Shaping a minibinder for an HI0074 family protein

A binder for this site has to cover exposed hydrophobic side chains while accommodating the acidic and basic residues right beside them. The site is a mostly helical surface on a bacterial nucleotidyltransferase substrate binding protein of the HI0074 family, and the binder is a 93-residue miniprotein.

Target sequence: MAIDRLQFYLKEAQNHVERLNDVLERLKPLYPLNTNKFNVLTSSQKDMLDTLAFRFSKLQDLLGSRIFREFLNHTGYITEGKTFLELLREIEKEGIIDIDTWSQFRKIRNLIAHDYPDELSEKIEAINFLIENAPVLIKVVEKIEDKAYR

Starting binder: SEEFDLSKYDFDKLGGLETGGEDSPADKELNKIIDDFLDFLEKNYTIPPAFRKELKSYIKDVAKKKIPTSREDRKEKMEDLLVLIQDLVAEEQ

Computed backbone of the complex, before any changes:
């Protein structure tokens, strides 16, 4: 039986989406964070923020390293020999995500990787930016599923 | 990876990208940033001429979208974009 590579990676993506949705719902009363709210976060709430950051990074990496290419292959686009920049332009033409939004996701991944800015107001702003963009990243997965299978 | 220093460029001029045409002061400053950045990358990476042209086109396309209203935000957007491009160049090696 032939393996559907896109569906395989989308199943992994859905595991991240489930965790992201759960955490986002539980963080909803806290958003937007400010200094007062940040200073009184419980250990559990800090764990939710860590889970959000981890799952965001994993999903963004999975999209960029596997799913975009497999989606384009699924639509009949020949991806062999194409640079990621060429793939990203084709993803934009498909209405999945624009270049500017992908740049914002990369910024968030870098903020997470460097454990956010040291200055408290900048750190809080970065965390709010992550919370705001996690639903946007989830919608990218939904658009891919809709265009590929619906 | 090595940092590219944006402090010497005029981000007040980049506010004119939305209304300025080719060879405007804003366009000239943008081209200077891009060319200097790609020269900086070529110190450590091999960038074929066709790929360099593609990178320049991509940077210009993104830089001209949703231009921030403040000098500081324009600089921040450029920093984020150039980090993305450096990551892409490193991955293509």
């Amino acid at each position: 039986m032939a393996i559907d590579r896109l569906q395989f990676y989308l199943k992994e993506a859905q595991n991240h989406v489930e965790r992201l949705n759960d955490v986002l719902e539980r963080l909803k009363p806290l958003y937007p964070l400010n200094t007062n709210k940040f200073n009184v976060l419980t250990s559990s709430q800090k764990d939710m923020l860590d889970t959000l950051a981890f799952r965001f990074s994993k999903l963004q990496d999975l999209l960029g390293s596997r799913i975009f290419r497999e989606f384009l292959n699924h639509t009949g686009y020949i991806t062999e020999g194409k640079t990621f920049l060429e793939l990203l332009r084709e993803i934009e033409k498909e209405g999945i995500i624009d270049i500017d939004t992908w740049s914002q996701f990369r910024k968030i991944r870098n903020l997470i990787a460097h454990d956010y800015p040291d200055e408290l107001s900048e750190k809080i702003e970065a965390i709010n930016f992550l919370i705001e963009n996690a639903p946007v990243l989830i919608k990218v997965v939904e658009k891919i599923e809709d265009k590929a299978y619906r | 990876s090595e940092e590219f220093d944006l402090s010497k460029y005029d981000f007040d001029k980049l506010g004119g990208l939305e209304t300025g045409g080719e060879d405007s002061p804003a366009d000239k400053e943008l081209n200077k940033i891009i060319d200097d950045f790609l020269d900086f990358l070529e110190k450590n990476y091999t960038i074929p001429p066709a790929f360099r042209k593609e990178l320049k086109s991509y940077i210009k396309d993104v830089a001209k979208k949703k231009i921030p209203t403040s000098r500081e935000d324009r600089k921040e957007k450029m920093e984020d974009l150039l980090v993305l491009i450096q990551d892409l160049v490193a991955e293509e090696q």

The structures and binding effects here are all model predictions, so experiments might tell a different story. Each mutant is made from and compared with the reference, meaning the best design so far. Replacements are always in the binder, which faces the target mainly through helices 3 and 4.

1. D87Q puts a longer, neutral amide in place of Asp87, a helix 4 residue that only grazes the target's Arg106 and Asn110. The mutant comes out behind in the prediction. Its bound position is uncertain, but a negative charge near Arg106 may be useful even without close contact.

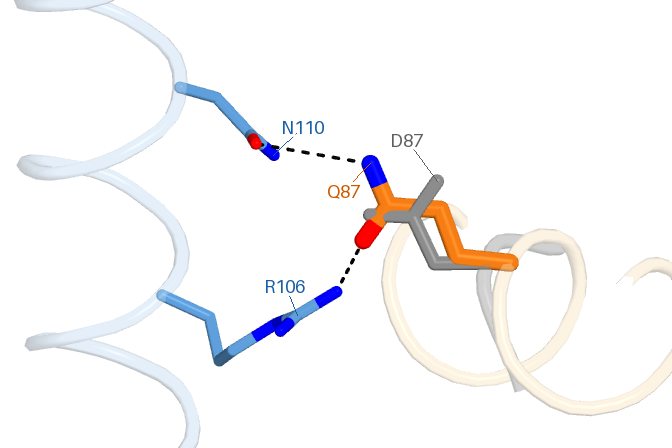
D87Q beside target Arg106 and Asn110, with the old side chain gray, the new one orange and target residues blue. Only one of the repeated predictions is pictured each time, with dashes for its possible hydrogen bonds; the text goes by what most predictions agree on, which may be fewer bonds.

2. K66L replaces Lys66, a loop residue that forms a salt bridge with the target's Asp100. Predicted affinity is lower. No reliable complex emerges, though leucine cannot pair with a carboxylate, and losing that attraction is a plausible cause.

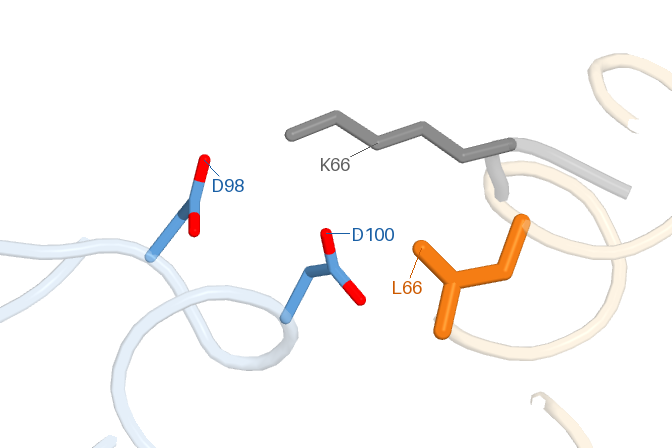
K66L with target Asp98 and Asp100.

3. K65Y changes the neighbouring loop lysine, which pairs with Glu92 on the target. The prediction puts this mutant behind the reference. Where the tyrosine would settle is unclear; presumably its neutral ring does not make up for the missing charge pair.

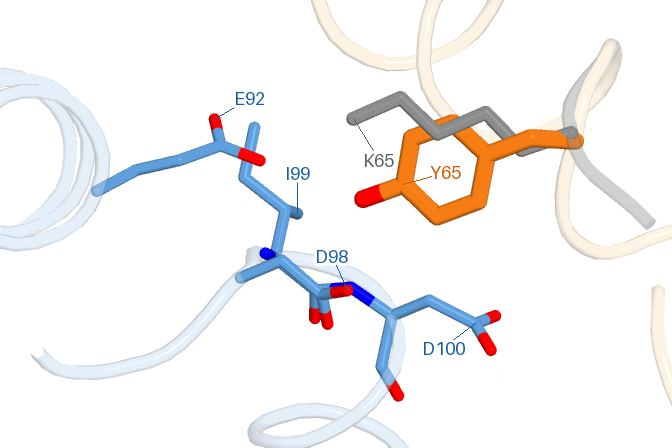
K65Y laid onto the reference pose, with target Glu92, Asp98, Ile99 and Asp100.

4. S57D, Y58I and K66Y come together. On helix 3, Ser57 hydrogen-bonds to target Arg89 and Tyr58 lies against target Leu85, Leu88 and Ile99, while the loop's Lys66 pairs with target Asp100. The combination has lower predicted affinity. With three replacements and no dependable bound structure, the loss cannot be assigned to any one of them.

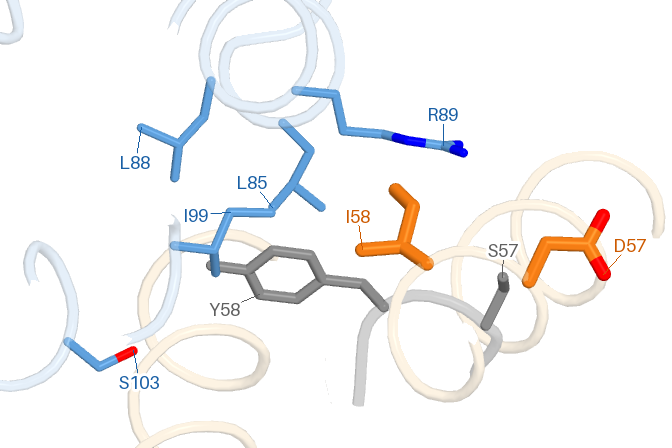
Y58I and S57D with target Leu85, Leu88, Arg89, Ile99 and Ser103.

5. Y58I alone exchanges the ring resting on target Leu85, Leu88 and Ile99 for a branched aliphatic side chain. This is enough to lower predicted affinity. The new contacts are unresolved, but hydrophobicity alone seems insufficient: isoleucine lacks the reach and flat face of an aromatic ring.

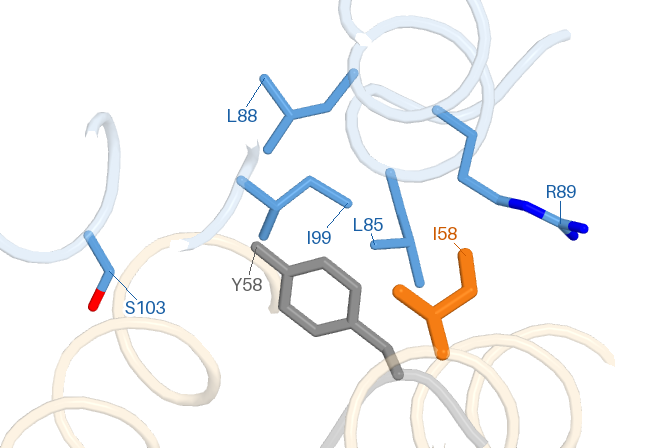
Y58I with target Leu85, Leu88, Arg89, Ile99 and Ser103.

6. S57Q lengthens the side chain that hydrogen-bonds to target Arg89. In the prediction, the reference stays ahead. The mutant cannot be placed with confidence. Glutamine can also accept a hydrogen bond, so its extra length and flexibility are the likelier problem.

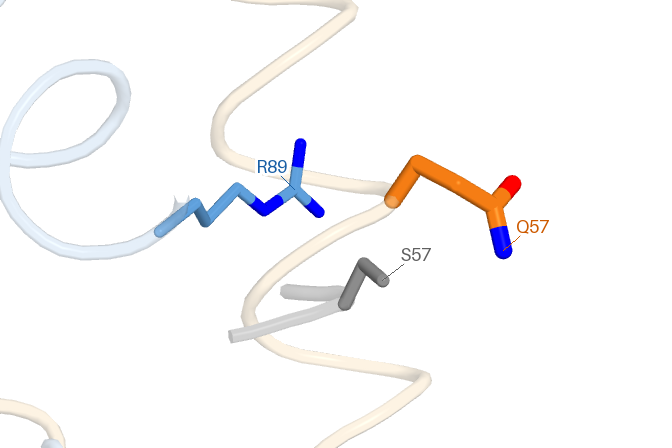
S57Q beside target Arg89.

7. L88V shortens the binder's own Leu88, on helix 4, which makes only glancing contact with target Phe84. The mutant comes out ahead in the prediction and becomes the reference. Val88 rests against target Leu85, and the binder shifts. Its Tyr58 leaves target Leu88 and Ile99, lies against target Arg89 and hydrogen-bonds to the backbone of target Leu85. Binder Lys66 gains a salt bridge to target Asp98, while Ser57 loses its bond to target Arg89. The smaller side chain may help by letting the whole interface settle differently.

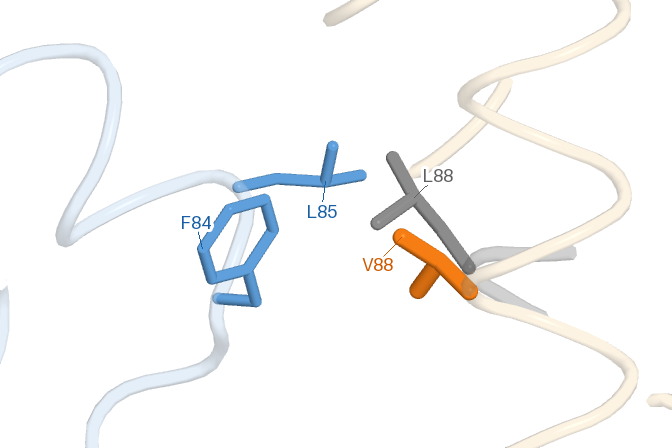
L88V with target Phe84 and Leu85.

8. Y58K puts a flexible, positive side chain where tyrosine now contacts target Leu85 and Arg89 and bonds to the Leu85 backbone. Predicted affinity is far lower. There is no trustworthy structure to inspect, but lysine probably sacrifices the ring's packing while bringing a like charge close to Arg89.

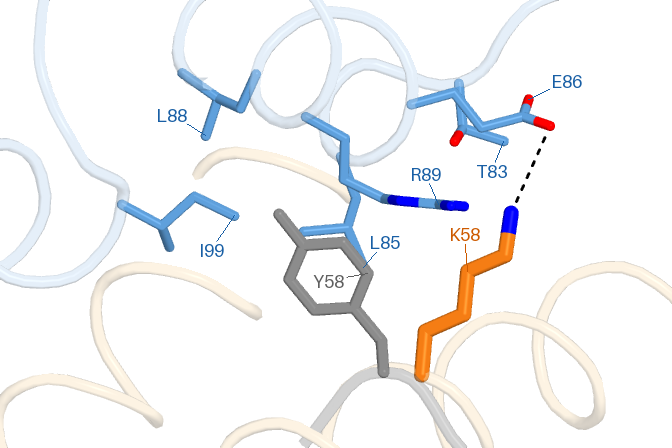
Y58K with target Thr83, Leu85, Glu86, Leu88, Arg89 and Ile99.

9. D61R reverses the charge of Asp61, the helix 3 residue that forms a salt bridge with target Arg89. This one falls far behind in the prediction. Although its binding geometry is undetermined, the simplest reading is that an attraction has turned into repulsion between two arginines.

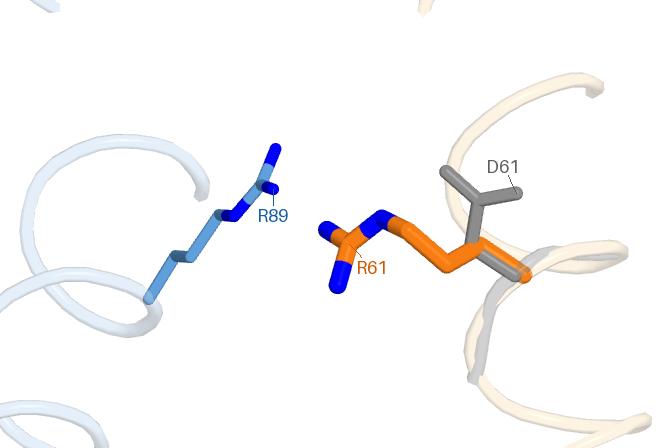
D61R beside target Arg89.

10. E54A trims Glu54 on helix 3, removing a negative charge that sits close to the target's similarly charged Glu86. The result is much lower predicted affinity, with no well-defined complex. Relieving repulsion would ordinarily be expected to help, and the contacts do not explain this loss.

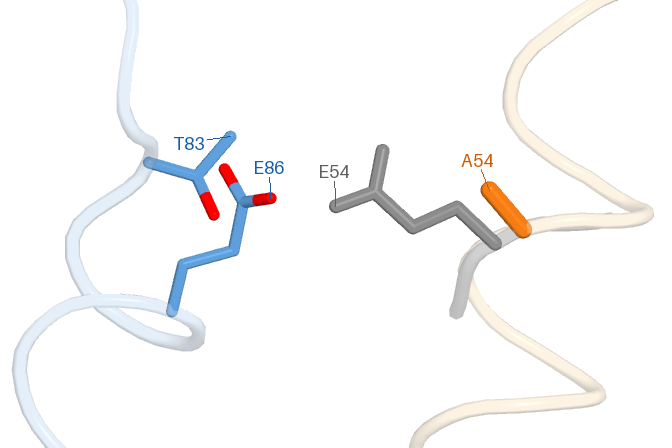
E54A laid onto the reference pose, with target Thr83 and Glu86.

11. D80E adds a methylene to Asp80 on helix 4, which nestles against target Ser103, Gln104 and Lys107 and forms a salt bridge with that lysine. The prediction leaves the mutant far behind. Its placement is unreliable, but because the charge is unchanged, the result suggests that there is little room for a longer side chain.

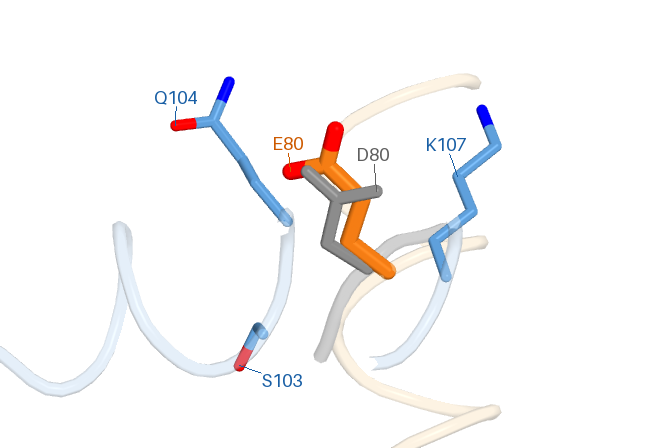
D80E with target Ser103, Gln104 and Lys107.

12. E79V substitutes valine for Glu79, another helix 4 residue that forms a salt bridge with target Lys107. Predicted affinity is sharply lower, and no convincing bound arrangement appears. Losing the charge pair is a likely cause, and valine's weaker preference for helices may add to the cost.

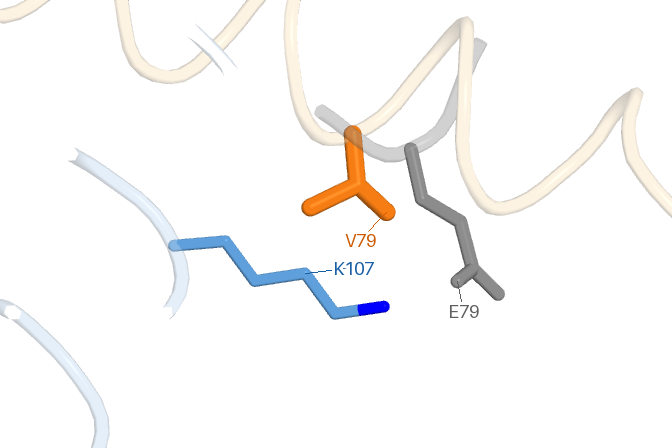
E79V beside target Lys107.

13. D80N keeps roughly the shape that Asp80 presents to target Ser103, Gln104 and Lys107 while removing its charge. Predicted affinity is higher, so D80N joins L88V in the reference. Asn80 still touches Ser103 and Gln104, although the salt bridge is gone and binder Val83 also loses contact with Lys107. The contacts alone do not explain the gain. Possibly a neutral amide is easier to shield from water here than a carboxylate.

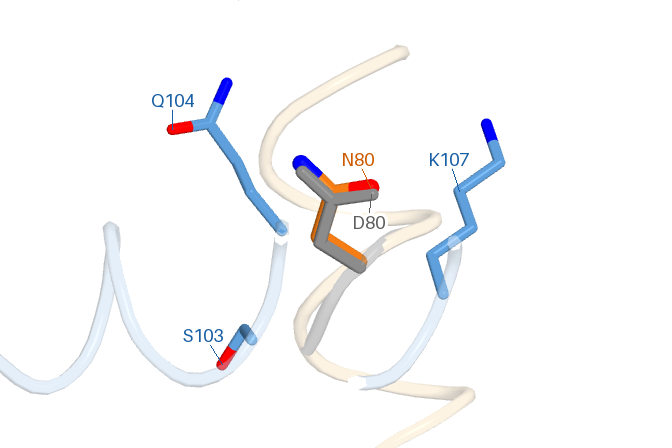
D80N with target Ser103, Gln104 and Lys107.

14. Y58Q, D61Y and N80Q alter both helices. In the reference, Tyr58 contacts target Leu85 and Arg89, Asp61 pairs with that arginine, and Asn80 sits against target Ser103 and Gln104. The mutant comes out far behind in the prediction, without a credible docked structure. The missing ring, the lost salt bridge and the longer side chain at position 80 could each contribute, but their effects cannot be separated.

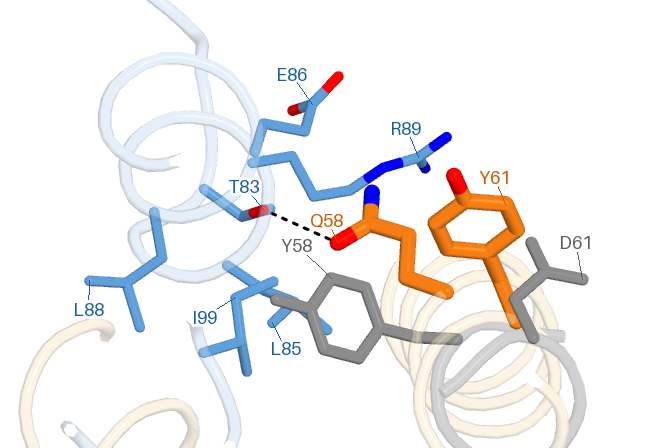
Y58Q and D61Y with target Thr83, Leu85, Glu86, Leu88, Arg89 and Ile99.

15. N80G removes the side chain lying against target Ser103 and Gln104. Predicted affinity is about unchanged, and the reference keeps Asn80. Glycine only brushes those residues and target Lys107, but a backbone hydrogen bond appears between binder Glu76 and target Gln104, and binder Val83 meets target Arg106. These contacts may compensate, or the asparagine side chain may contribute little in itself.

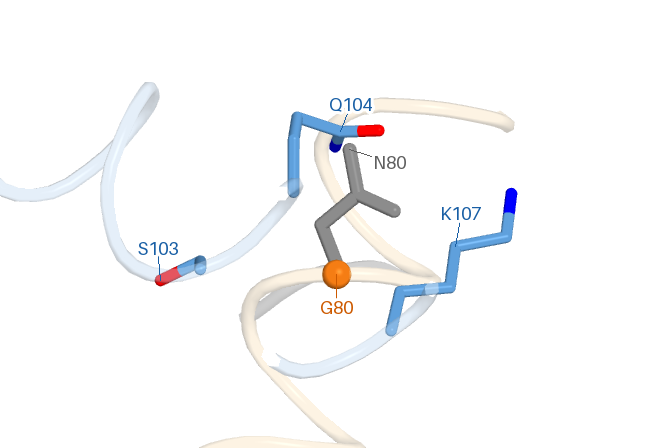
N80G with target Ser103, Gln104 and Lys107.

16. Y58F, V62H and K77R are made together. Tyr58 contacts target Leu85 and Arg89 and bonds to the Leu85 backbone, Val62 on helix 3 touches target Ile99, and Lys77 on helix 4 forms a salt bridge with target Asp100. The prediction puts this mutant ahead, and all three replacements are kept. Phe58 gives up the hydrogen bond but contacts Leu85, Arg89 and now Ile99. His62 stays against Ile99 and adds a hydrogen bond to Asp100, while Arg77 preserves the packing and salt bridge there. Elsewhere, binder Glu54 and Val83 gain contact with target Thr83 and Lys107 respectively, and binder Lys65 no longer sits near the like-charged Arg89. Binder Lys66 loses its bridge to target Asp98, and binder Leu84 leaves Leu85. Better coverage of Ile99 and Asp100 may explain the gain, though no single replacement can take the credit.

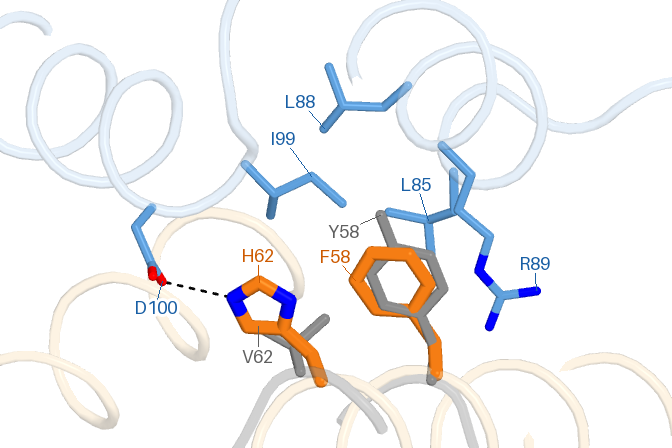
Y58F and V62H with target Leu85, Leu88, Arg89, Ile99 and Asp100.

The best design overall carries Y58F, V62H, K77R, D80N and L88V, and its predicted affinity is far higher than that of the start.

Final binder: SEEFDLSKYDFDKLGGLETGGEDSPADKELNKIIDDFLDFLEKNYTIPPAFRKELKSFIKDHAKKKIPTSREDRKERMENLLVLIQDVVAEEQ

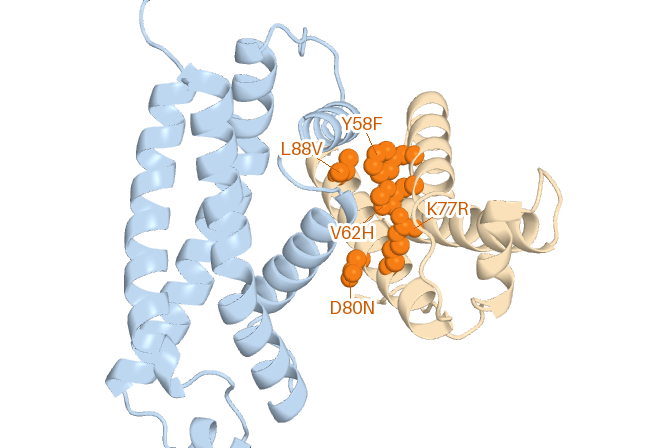
The whole final complex, with the target pale blue, the binder pale orange and side chains that differ from the start as orange spheres.

The predictions favor a hydrophobic centre with carefully sized side chains. Binder position 58 does best with an aromatic ring over target Leu85, Arg89 and Ile99, and the tyrosine hydroxyl appears dispensable. At binder position 88, valine is preferred to leucine and joins binder Ile85 against target Leu85. Binder Leu84 covers target Leu88 and Trp102 in the final model, although positions 84 and 85 are never varied.

Around that centre, the predictions favor acids at binder positions 61, 79 and 87, facing target Arg89, Lys107 and Arg106 respectively. They also favor keeping Glu54, which ends up hydrogen-bonded to target Thr83 despite the nearby like charge. Target Asp100 is met by a hydrogen-bonding side chain at position 62 and a positive one at 77. Position 80 is best kept small and neutral, with asparagine and glycine performing similarly.

The changes to avoid, on these predictions, are removing the ring at 58, removing or reversing the charges at 54, 61, 79 and 87, and lengthening position 80. Replacing binder Ser57, Lys65 or Lys66 also lowers predicted affinity in the starting design, though none of them keeps its original contact in the final complex.